Q: What surface of the target does this nanobody cover?

A: The modelled site is a mostly helical face of DarP, the dual-action ribosomal maturation protein of Nitrosospira multiformis, where charged side chains lie between hydrophobic patches. All structures and outcomes here are computed, not measured.

Q: The target sequence is: MEENLADNSEREARPSKTKRKKEMHALQNIGESLVRLDSRRLIELGLPDTLMEAVLEAKRMSKHGALRRQMQLIGKLMRDVDAEPIRKKLDLWGNSSAESTARLHQLERWRERLMADQQMQALSELGQKYPDADLQRLRALARNAVKEKLANKPPKSFRALFQELQKIIPAATGERPGEGID

The starting nanobody is: QVQLVESGGALVQPGGSLRLSCAASGFTVSSYSMRWYRQAPGKEREWVATIYARSDVTAYEDSVKGRFTISRDDARNTVYLQMNSLKPEDTAVYYCAKRERPGYSVIETFSWGQGTQVTVSS

A model of the two together, with the target as the first chain:
Amino acid sequence: MEENLADNSEREARPSKTKRKKEMHALQNIGESLVRLDSRRLIELGLPDTLMEAVLEAKRMSKHGALRRQMQLIGKLMRDVDAEPIRKKLDLWGNSSAESTARLHQLERWRERLMADQQMQALSELGQKYPDADLQRLRALARNAVKEKLANKPPKSFRALFQELQKIIPAATGERPGEGID
Amino acid sequence: QVQLVESGGALVQPGGSLRLSCAASGFTVSSYSMRWYRQAPGKEREWVATIYARSDVTAYEDSVKGRFTISRDDARNTVYLQMNSLKPEDTAVYYCAKRERPGYSVIETFSWGQGTQVTVSS
């Protein structure tokens, strides 16, 4: 019975390889976030020159092989950097990212409702909330998207329906209320 | 062959301004990260500013932020350092540097110029 408690304590004392793998994955995630970050925010981080150069090069790469090699370089460079201040800034800005993700989920929910038995209610709500919405176009795209799905065809109208919803429903820039107006 | 020739160093009073130039030959300045370093008497060479390859992105050492501006003129193949509100502690030899293999290696290797003397004295 005592052996189980000792085994648990020893496992916590021996997690160095597992801890290193988790730290490496966290550094890789930070590196990927840096490459996706706009230049203004990237400058604000105050990255070491070598890391900044590597990130800027990665942003210009379009070929998967070149990008993969560049992300490996960024990962190596991240090992020599104090990642905590970077992670804290990225977490702070994640509220803006979460709002963008929430908007994408909202648009997906509208599309689902338009393609289902909730179509009439969704069209009514969209027309009330967004008076300039082309409800006839939304209905036609939704009908065609259902037909594509049933026929197992490429989702052309399915994508077009999402794009139309994007035009109708404004992006929220609620991270910077005063700056978005200027 | 790579050459970097700095110019524009002078004696100025505190609060004064100078613009340093780094004329480059043997490579295109916009294809590489270009940096300014400085070395005060008895001290190690320290980084001052960077302008990154193929971008307008710049970075500065904390003590010069807001006073110094690094820029690049692609037509003249020249890098500049505009120095405003100069202080006695800015007294140093200023070096232009080309970062070899920008963004492709963890090893930092540079080509250096000869340096230009800046002296800030009342």
């Amino acid at each position: 019975m005592e052996e189980n408690l000792a085994d648990n304590s020893e496992r916590e004392a021996r997690p160095s390889k597992t801890k290193r793998k988790k730290e490496m994955h966290a550094l890789q995630n930070i590196g990927e976030s840096l490459v996706r970050l706009d230049s203004r925010r990237l400058i604000e981080l105050g990255l070491p020159d070598t890391l900044m150069e590597a990130v800027l090069e990665a942003k210009r790469m379009s070929k998967h092989g070149a990008l993969r090699r560049q992300m490996q370089l960024i990962g190596k460079l991240m090992r020599d950097v104090d990642a905590e201040p970077i992670r804290k800034k990225l977490d702070l800005w994640g509220n803006s990212s979460a709002e963008s993700t929430a908007r994408l989920h909202q648009l997906e929910r509208w599309r689902e409702r338009l393609m289902a038995d909730q179509q009439m209610q969704a069209l009514s709500e969209l027309g009330q909330k967004y008076p300039d919405a082309d409800l006839q176009r939304l209905r036609a795209l939704a009908r065609n998207a259902v037909k594509e799905k049933l026929a197992n065809k490429p989702p052309k109208s399915f994508r077009a329906l999402f794009q139309e919803l994007q035009k109708i429903i404004p992006a929220a820039t609620g991270e910077r209320p005063g700056e978005g107006i200027d | 062959q790579v050459q970097l020739v700095e110019s524009g160093g002078a004696l100025v009073q505190p609060g004064g301004s100078l613009r340093l130039s780094c004329a480059a030959s043997g490579f295109t300045v916009s294809s590489y990260s270009m940096r300014w370093y400085r070395q005060a008497p008895g001290k190690e060479r320290e980084w001052v500013a960077t302008i990154y390859a193929r971008s307008d992105v710049t970075a500065y050492e904390d003590s010069v932020k807001g006073r110094f501006t690094i820029s690049r003129d692609d037509a003249r193949n020249t890098v500049y350092l505009q120095m405003n509100s100069l202080k006695p502690e800015d007294t140093a030899v200023y070096y232009c540097a080309k970062r070899e293999r920008p963004g492709y290696s963890v090893i930092e290797t540079f080509s250096w110029g000869q340096g230009t003397q800046v002296t800030v004295s009342s």

Numbering runs sequentially along each chain, with no antibody scheme. What happens on changing the binder's arginine 54 to tyrosine, in CDR2?

A: The starting design has no reliable placement, so Arg54 has no assignable partner. Predicted affinity is essentially unchanged. Tyr54 rests against target Arg60, but the start remains the incumbent, the best design so far.

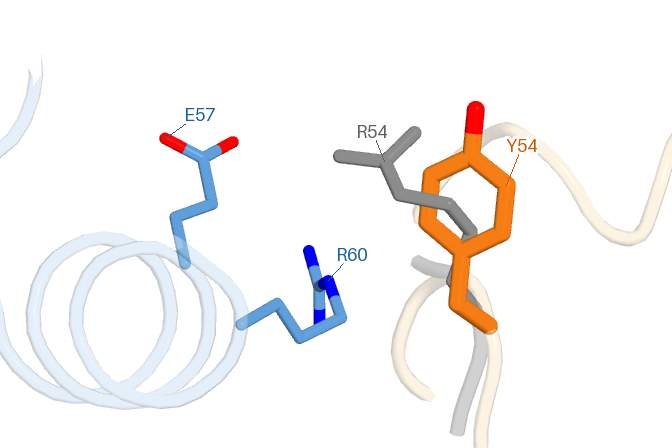
Arginine 54 to tyrosine near target Glu57 and Arg60, with the old side chain gray, the new orange and target residues blue. Each close-up shows one of several predicted models, with close polar atoms joined by dashes; the text follows the consensus of the predictions, so the two can differ.

Q: What about threonine 50 to asparagine with threonine 58 to isoleucine?

A: Neither CDR2 threonine has a dependable contact. The calculation is indifferent to the pair, and the binder's placement stays uncertain.

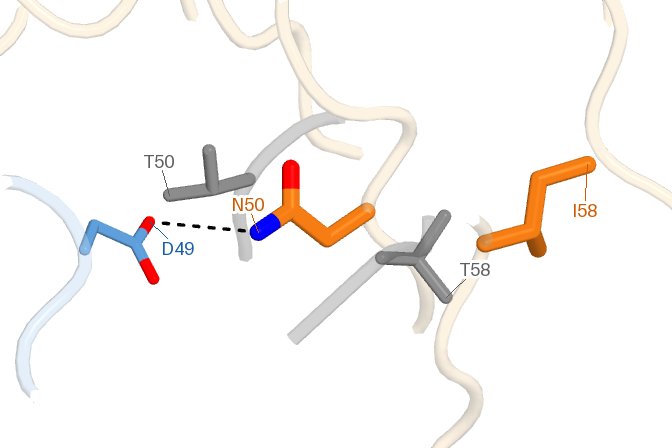
Threonine 50 to asparagine and threonine 58 to isoleucine, with target Asp49.

Q: And arginine 99 to histidine, in CDR3?

A: Arg99 likewise has no defined partner. Predicted affinity increases greatly, and this design becomes the incumbent. His99 lies against target Asp49 and Thr50 and hydrogen-bonds to Glu53. Its compact polar ring probably fits this acidic spot better than a long, flexible arginine.

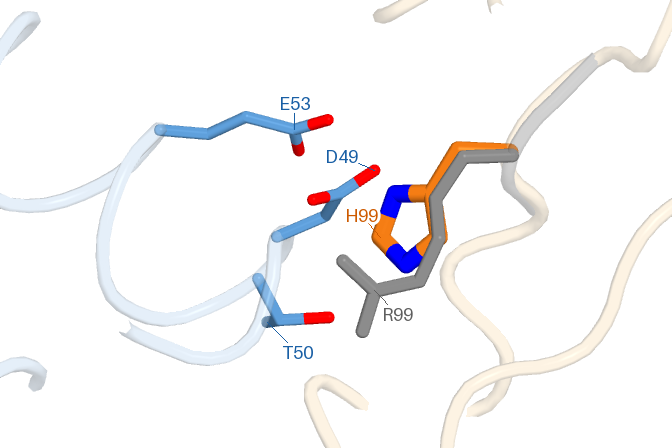
Arginine 99 to histidine with target Asp49, Thr50 and Glu53, the old binder overlaid on the new pose.

Q: With His99 kept, how do serine 105 to threonine and valine 106 to isoleucine fare?

A: In CDR3, Ser105 makes a backbone hydrogen bond to target Thr50, while Val106 nestles against target Pro48, Leu77, Asp80 and Val81. The pair is disfavored by the calculation. Thr105 keeps the bond, Ile106 loses Val81, and binder Ala59 reaches target Ile43. The extra bulk may seat the loop less well, though neither replacement can be singled out.

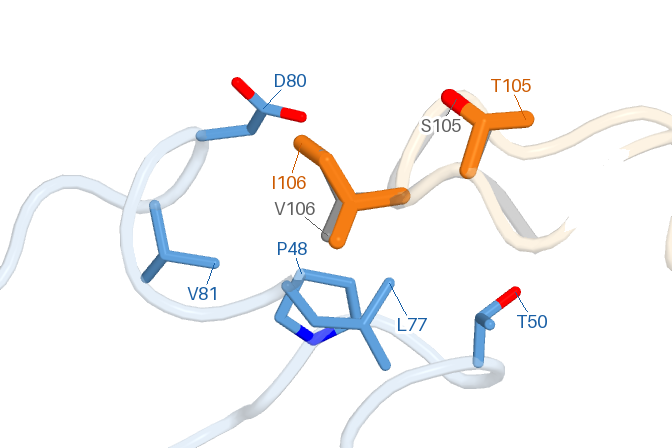
Serine 105 to threonine and valine 106 to isoleucine, with target Pro48, Thr50, Leu77 and Val81.

Q: Suppose serine 105 to threonine comes with tyrosine 104 to glycine?

A: Tyr104 leans on target Leu73, and Ser105 has its backbone bond. Predicted affinity holds about level, so the incumbent stays. The bond survives, Gly104 grazes target Lys76, Leu77 and Asp80, and binder Glu108 meets target Pro48.

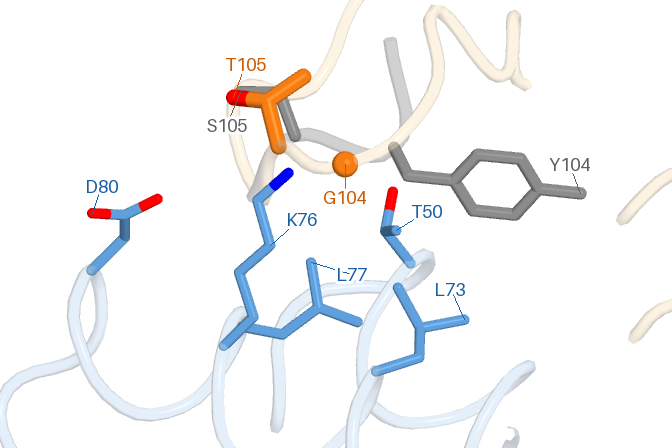
Tyrosine 104 to glycine and serine 105 to threonine, with target Thr50, Leu73 and Leu77.

Q: And tyrosine 104 to glycine alone?

A: This removes the ring touching target Leu73. The calculation shows no real preference. Gly104 brushes target Leu77 and Asp80, and binder Ala59 meets target Ile43. The ring appears dispensable.

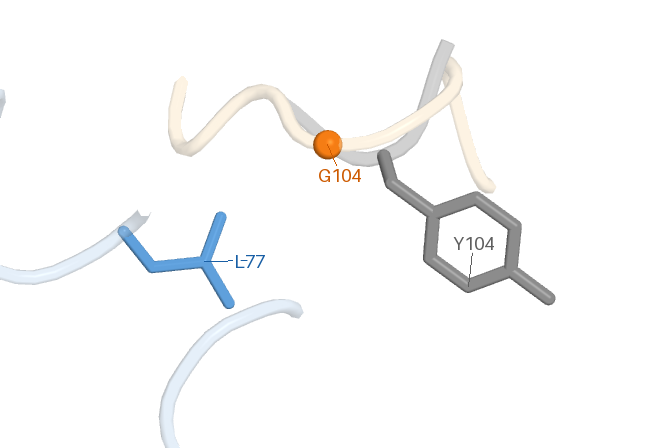
Tyrosine 104 to glycine with target Leu77, the old binder overlaid on the new pose.

Q: What does arginine 54 to glycine do?

A: Arg54 forms a salt bridge with target Glu57 and a backbone hydrogen bond to target Arg60, whose positive charge sits near its own. Predicted affinity hardly moves. Gly54 keeps the backbone bond, while the bridge from binder Arg101 to target Glu53 lapses. Losing an attraction and a repulsion at position 54 may roughly cancel.

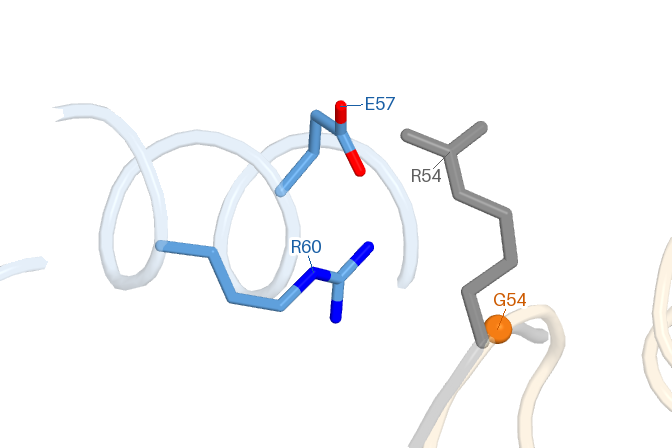
Arginine 54 to glycine, with target Glu57 and Arg60.

Q: How about serine 33 to histidine, arginine 54 to threonine and glutamate 108 to arginine together?

A: Ser33, in CDR1, hydrogen-bonds to target Glu53, and Arg54 pairs with Glu57. Glu108, in CDR3, bonds to the backbone of target Asp49 despite their like charges. Predicted affinity decreases sharply. No convincing placement remains, so contacts cannot show which replacement is responsible.

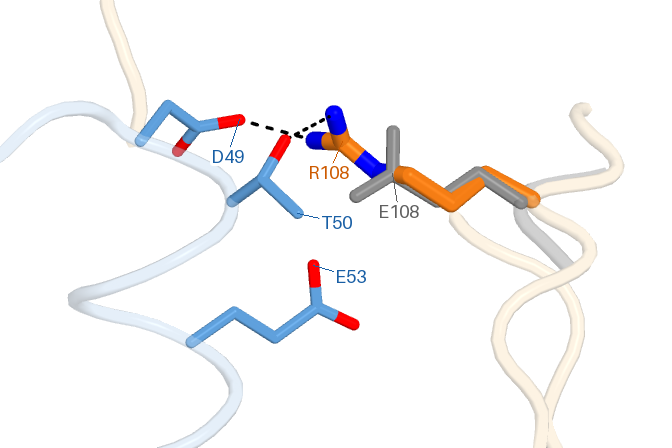
Glutamate 108 to arginine with target Asp49, Thr50 and Glu53, the old binder overlaid on the new pose.

Q: What if tyrosine 104 to glycine accompanies valine 106 to isoleucine?

A: Tyr104 touches target Leu73, and Val106 the patch around Leu77. The calculation rates this about equal to the incumbent, which stays. Ile106 keeps all of valine's partners, including Val81, while Gly104 skims target Thr50 and Leu77. Perhaps a flexible glycine helps the loop accommodate isoleucine.

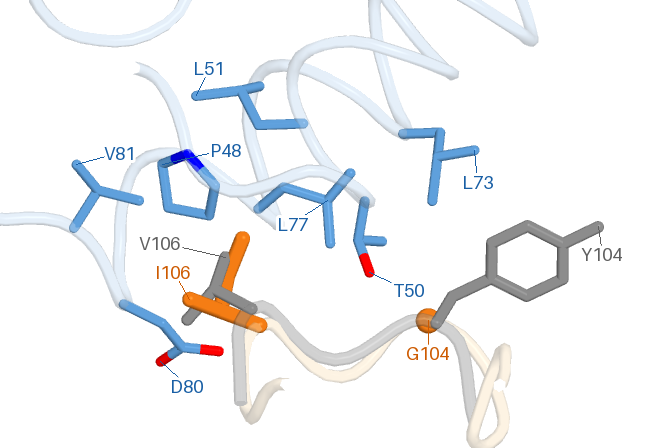
Tyrosine 104 to glycine and valine 106 to isoleucine, with target Pro48, Leu73, Leu77 and Val81.

Q: The next trial combines histidine 99 to arginine, tyrosine 104 to glycine and serine 105 to threonine. What follows?

A: His99 touches target Asp49, Thr50 and Glu53, Tyr104 touches Leu73, and Ser105 bonds to Thr50. The calculation disfavors the combination. Arg99 gains a salt bridge with Glu53, but binder Ala53, Val57 and Val106 lose packing. Since the other two replacements are neutral together, arginine is the likely cause, its length perhaps disturbing the surrounding fit.

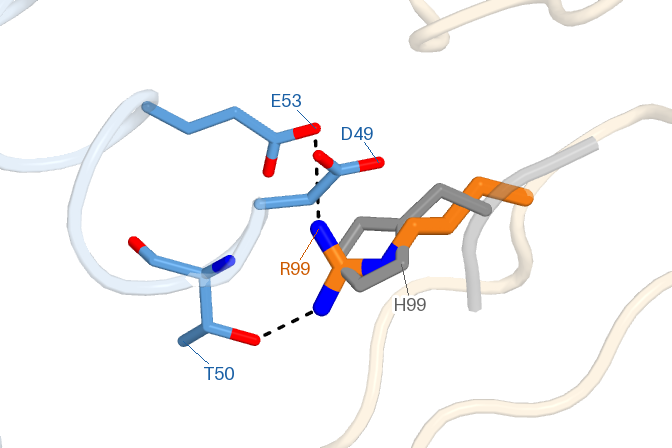
Histidine 99 to arginine, with target Asp49, Thr50 and Glu53.

Q: And arginine 54 to glutamate?

A: This reverses the charge beside target Glu57 and Arg60. Predicted affinity decreases steeply, and the binder has no trustworthy placement. Because glycine is tolerated here, repulsion from Glu57 is a likelier explanation than the missing salt bridge.

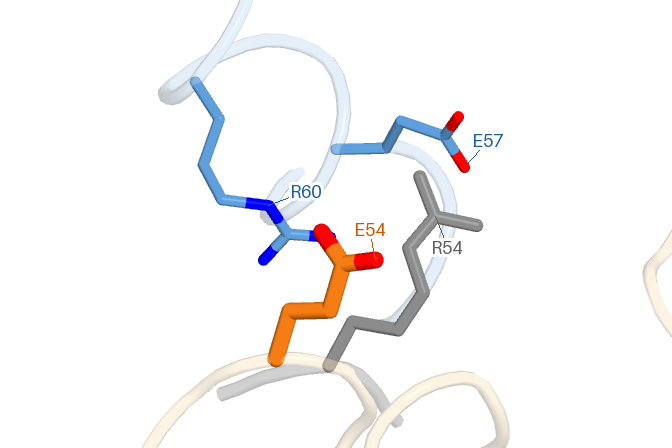
Arginine 54 to glutamate, with target Glu57 and Arg60.

Q: What of valine 57 to glutamine with valine 106 to leucine?

A: Val57, in CDR2, sits against target Ser39, Ile43 and Leu56, and Val106 covers the Leu77 patch. This is strongly disfavored by the calculation. Gln57 retains only Leu56, Leu106 trades target Pro48 for Thr50 and Leu51, and binder Arg54 loses its bonds. A polar group on a greasy patch, leucine's different shape, or both could be responsible.

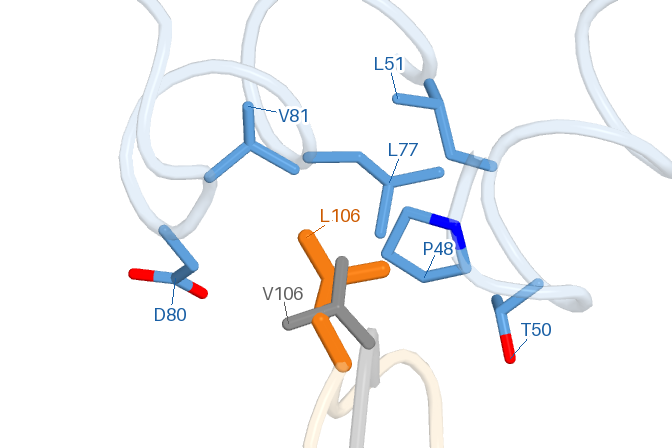
Valine 106 to leucine, with target Pro48, Thr50, Leu51 and Leu77.

Q: How does arginine 54 to glycine fare alongside arginine 101 to proline?

A: Arg54 pairs with target Glu57, while Arg101, in CDR3, lies along target Glu53 and forms a salt bridge with it. Predicted affinity decreases. Gly54 keeps its backbone bond, but Pro101 only grazes target Thr50 and Glu53. With Gly54 neutral alone, proline is implicated, possibly because it removes the charge and stiffens the loop.

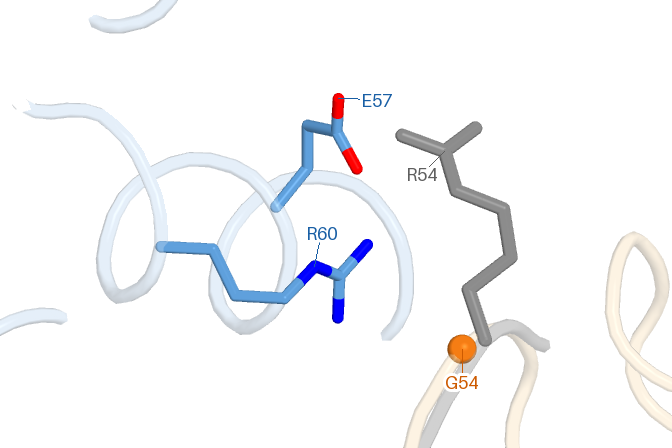
Arginine 54 to glycine, with target Glu57 and Arg60.

Q: What about arginine 35 to lysine with valine 106 to serine?

A: Arg35, in CDR1, forms a salt bridge with target Asp49, and Val106 covers the Leu77 patch. The pair is slightly favored by the calculation, giving a new incumbent. The binder shifts: Lys35 bridges both Asp49 and Glu53, and binder Trp47, Thr50 and Tyr52 engage Asp49. Ser106 has no lasting contact, so gains around the acids may just outweigh the lost hydrophobic packing.

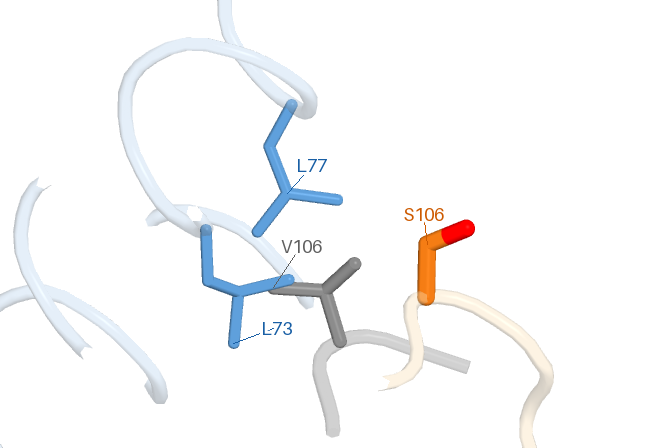
Valine 106 to serine with target Leu73 and Leu77, the old binder overlaid on the new pose.

Q: Carrying Lys35 and Ser106 forward, what do alanine 53 to glutamine and histidine 99 to lysine do?

A: Ala53, in CDR2, now makes a backbone hydrogen bond to target Arg60, and His99 bonds to target Glu53. Predicted affinity decreases slightly. In a shifted pose, Gln53 touches Glu53, and Lys99 bridges to it while meeting target Asp49 and Thr50. Lys35 loses its own bridge to Glu53, suggesting that the lysines compete.

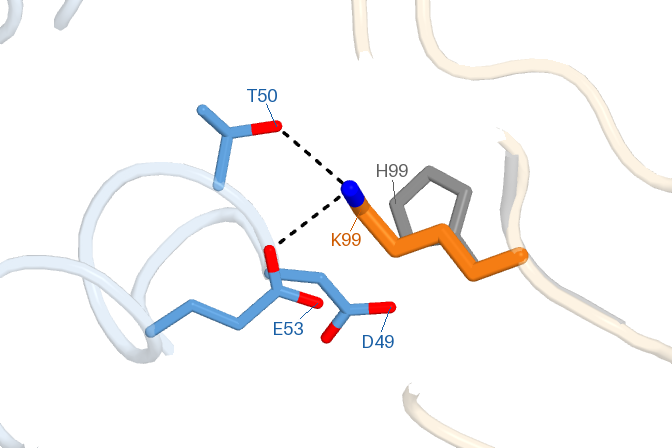
Histidine 99 to lysine with target Asp49, Thr50 and Glu53, the old binder overlaid on the new pose.

Q: And the binder's threonine 50 to histidine with tyrosine 52 to valine?

A: Both CDR2 residues hydrogen-bond to target Asp49, and Tyr52 also covers Met52, Glu53 and Leu56. Predicted affinity is much the same, and the incumbent stays. The binder sits differently, with His50 on target Ile43 and Val52 on Asp49 and Glu53, perhaps exchanging comparable interactions.

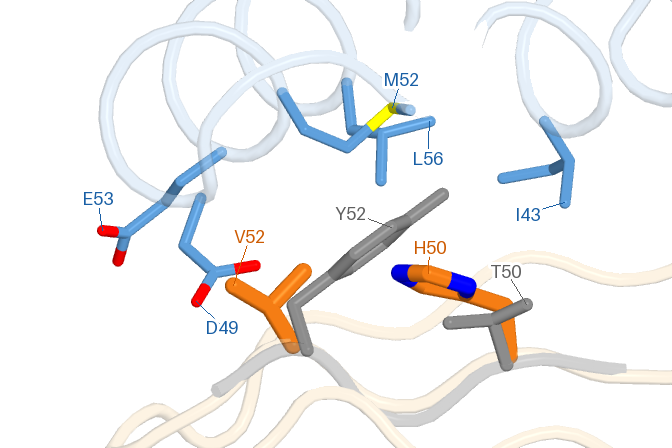
Threonine 50 to histidine and tyrosine 52 to valine with target Ile43, Asp49 and Glu53, the old binder overlaid on the new pose.

Q: What comes of tyrosine 104 to glycine, serine 105 to threonine and serine 106 to isoleucine?

A: Tyr104 now touches target Arg69, and neither serine has a stable partner. Predicted affinity increases, making this the incumbent. The binder shifts, seating Ile106 against target Pro48, Leu77, Asp80 and Val81, while Gly104 and Thr105 make only glancing contact. Lys35 keeps Asp49 but releases Glu53. Refilling the hydrophobic patch plausibly helps, although the three replacements share the credit.

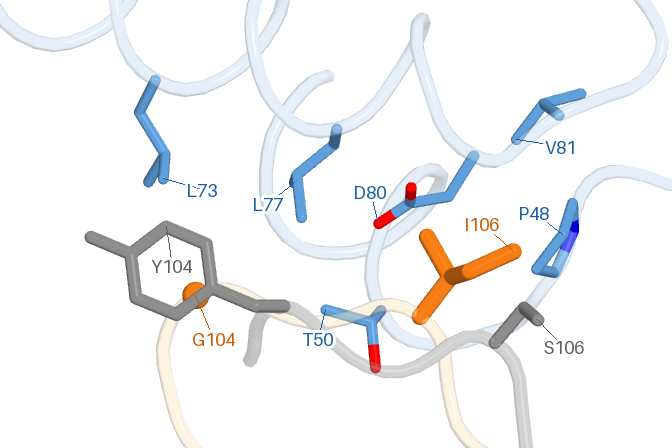
Serine 106 to isoleucine and tyrosine 104 to glycine with target Pro48, Leu77 and Val81, the old binder overlaid on the new pose.

Q: Which design is best overall?

A: The calculation favors this one: QVQLVESGGALVQPGGSLRLSCAASGFTVSSYSMKWYRQAPGKEREWVATIYARSDVTAYEDSVKGRFTISRDDARNTVYLQMNSLKPEDTAVYYCAKHERPGGTIIETFSWGQGTQVTVSS

It differs from the start by Lys35, His99, Gly104, Thr105 and Ile106. Its predicted affinity is far higher, with moderate confidence in the modelled interface.

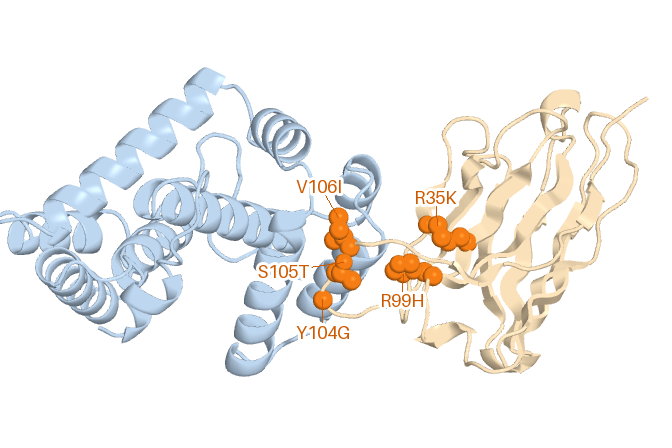
The final complex, with the target pale blue, the binder pale orange and changed side chains as orange spheres.

Q: So what does this target want from a binder?

A: The predictions favor hydrogen bonds and positive charge around target Asp49 and Glu53, supplied by binder Ser33, Lys35, Arg101 and especially a compact His99. They also favor hydrophobic packing on either side: Tyr52 on target Met52 and Leu56, Val57 on Ile43 and Leu56, and isoleucine or valine at binder position 106 on Pro48, Leu77 and Val81, depending on its neighbors. Position 104 needs no ring.

They argue against an acid at binder position 54, arginine at 99 and proline at 101, and, less certainly, against lysine at 99, glutamine at 57 or leucine at 106. An added salt bridge seems worthwhile only when the rest of the interface can accommodate it.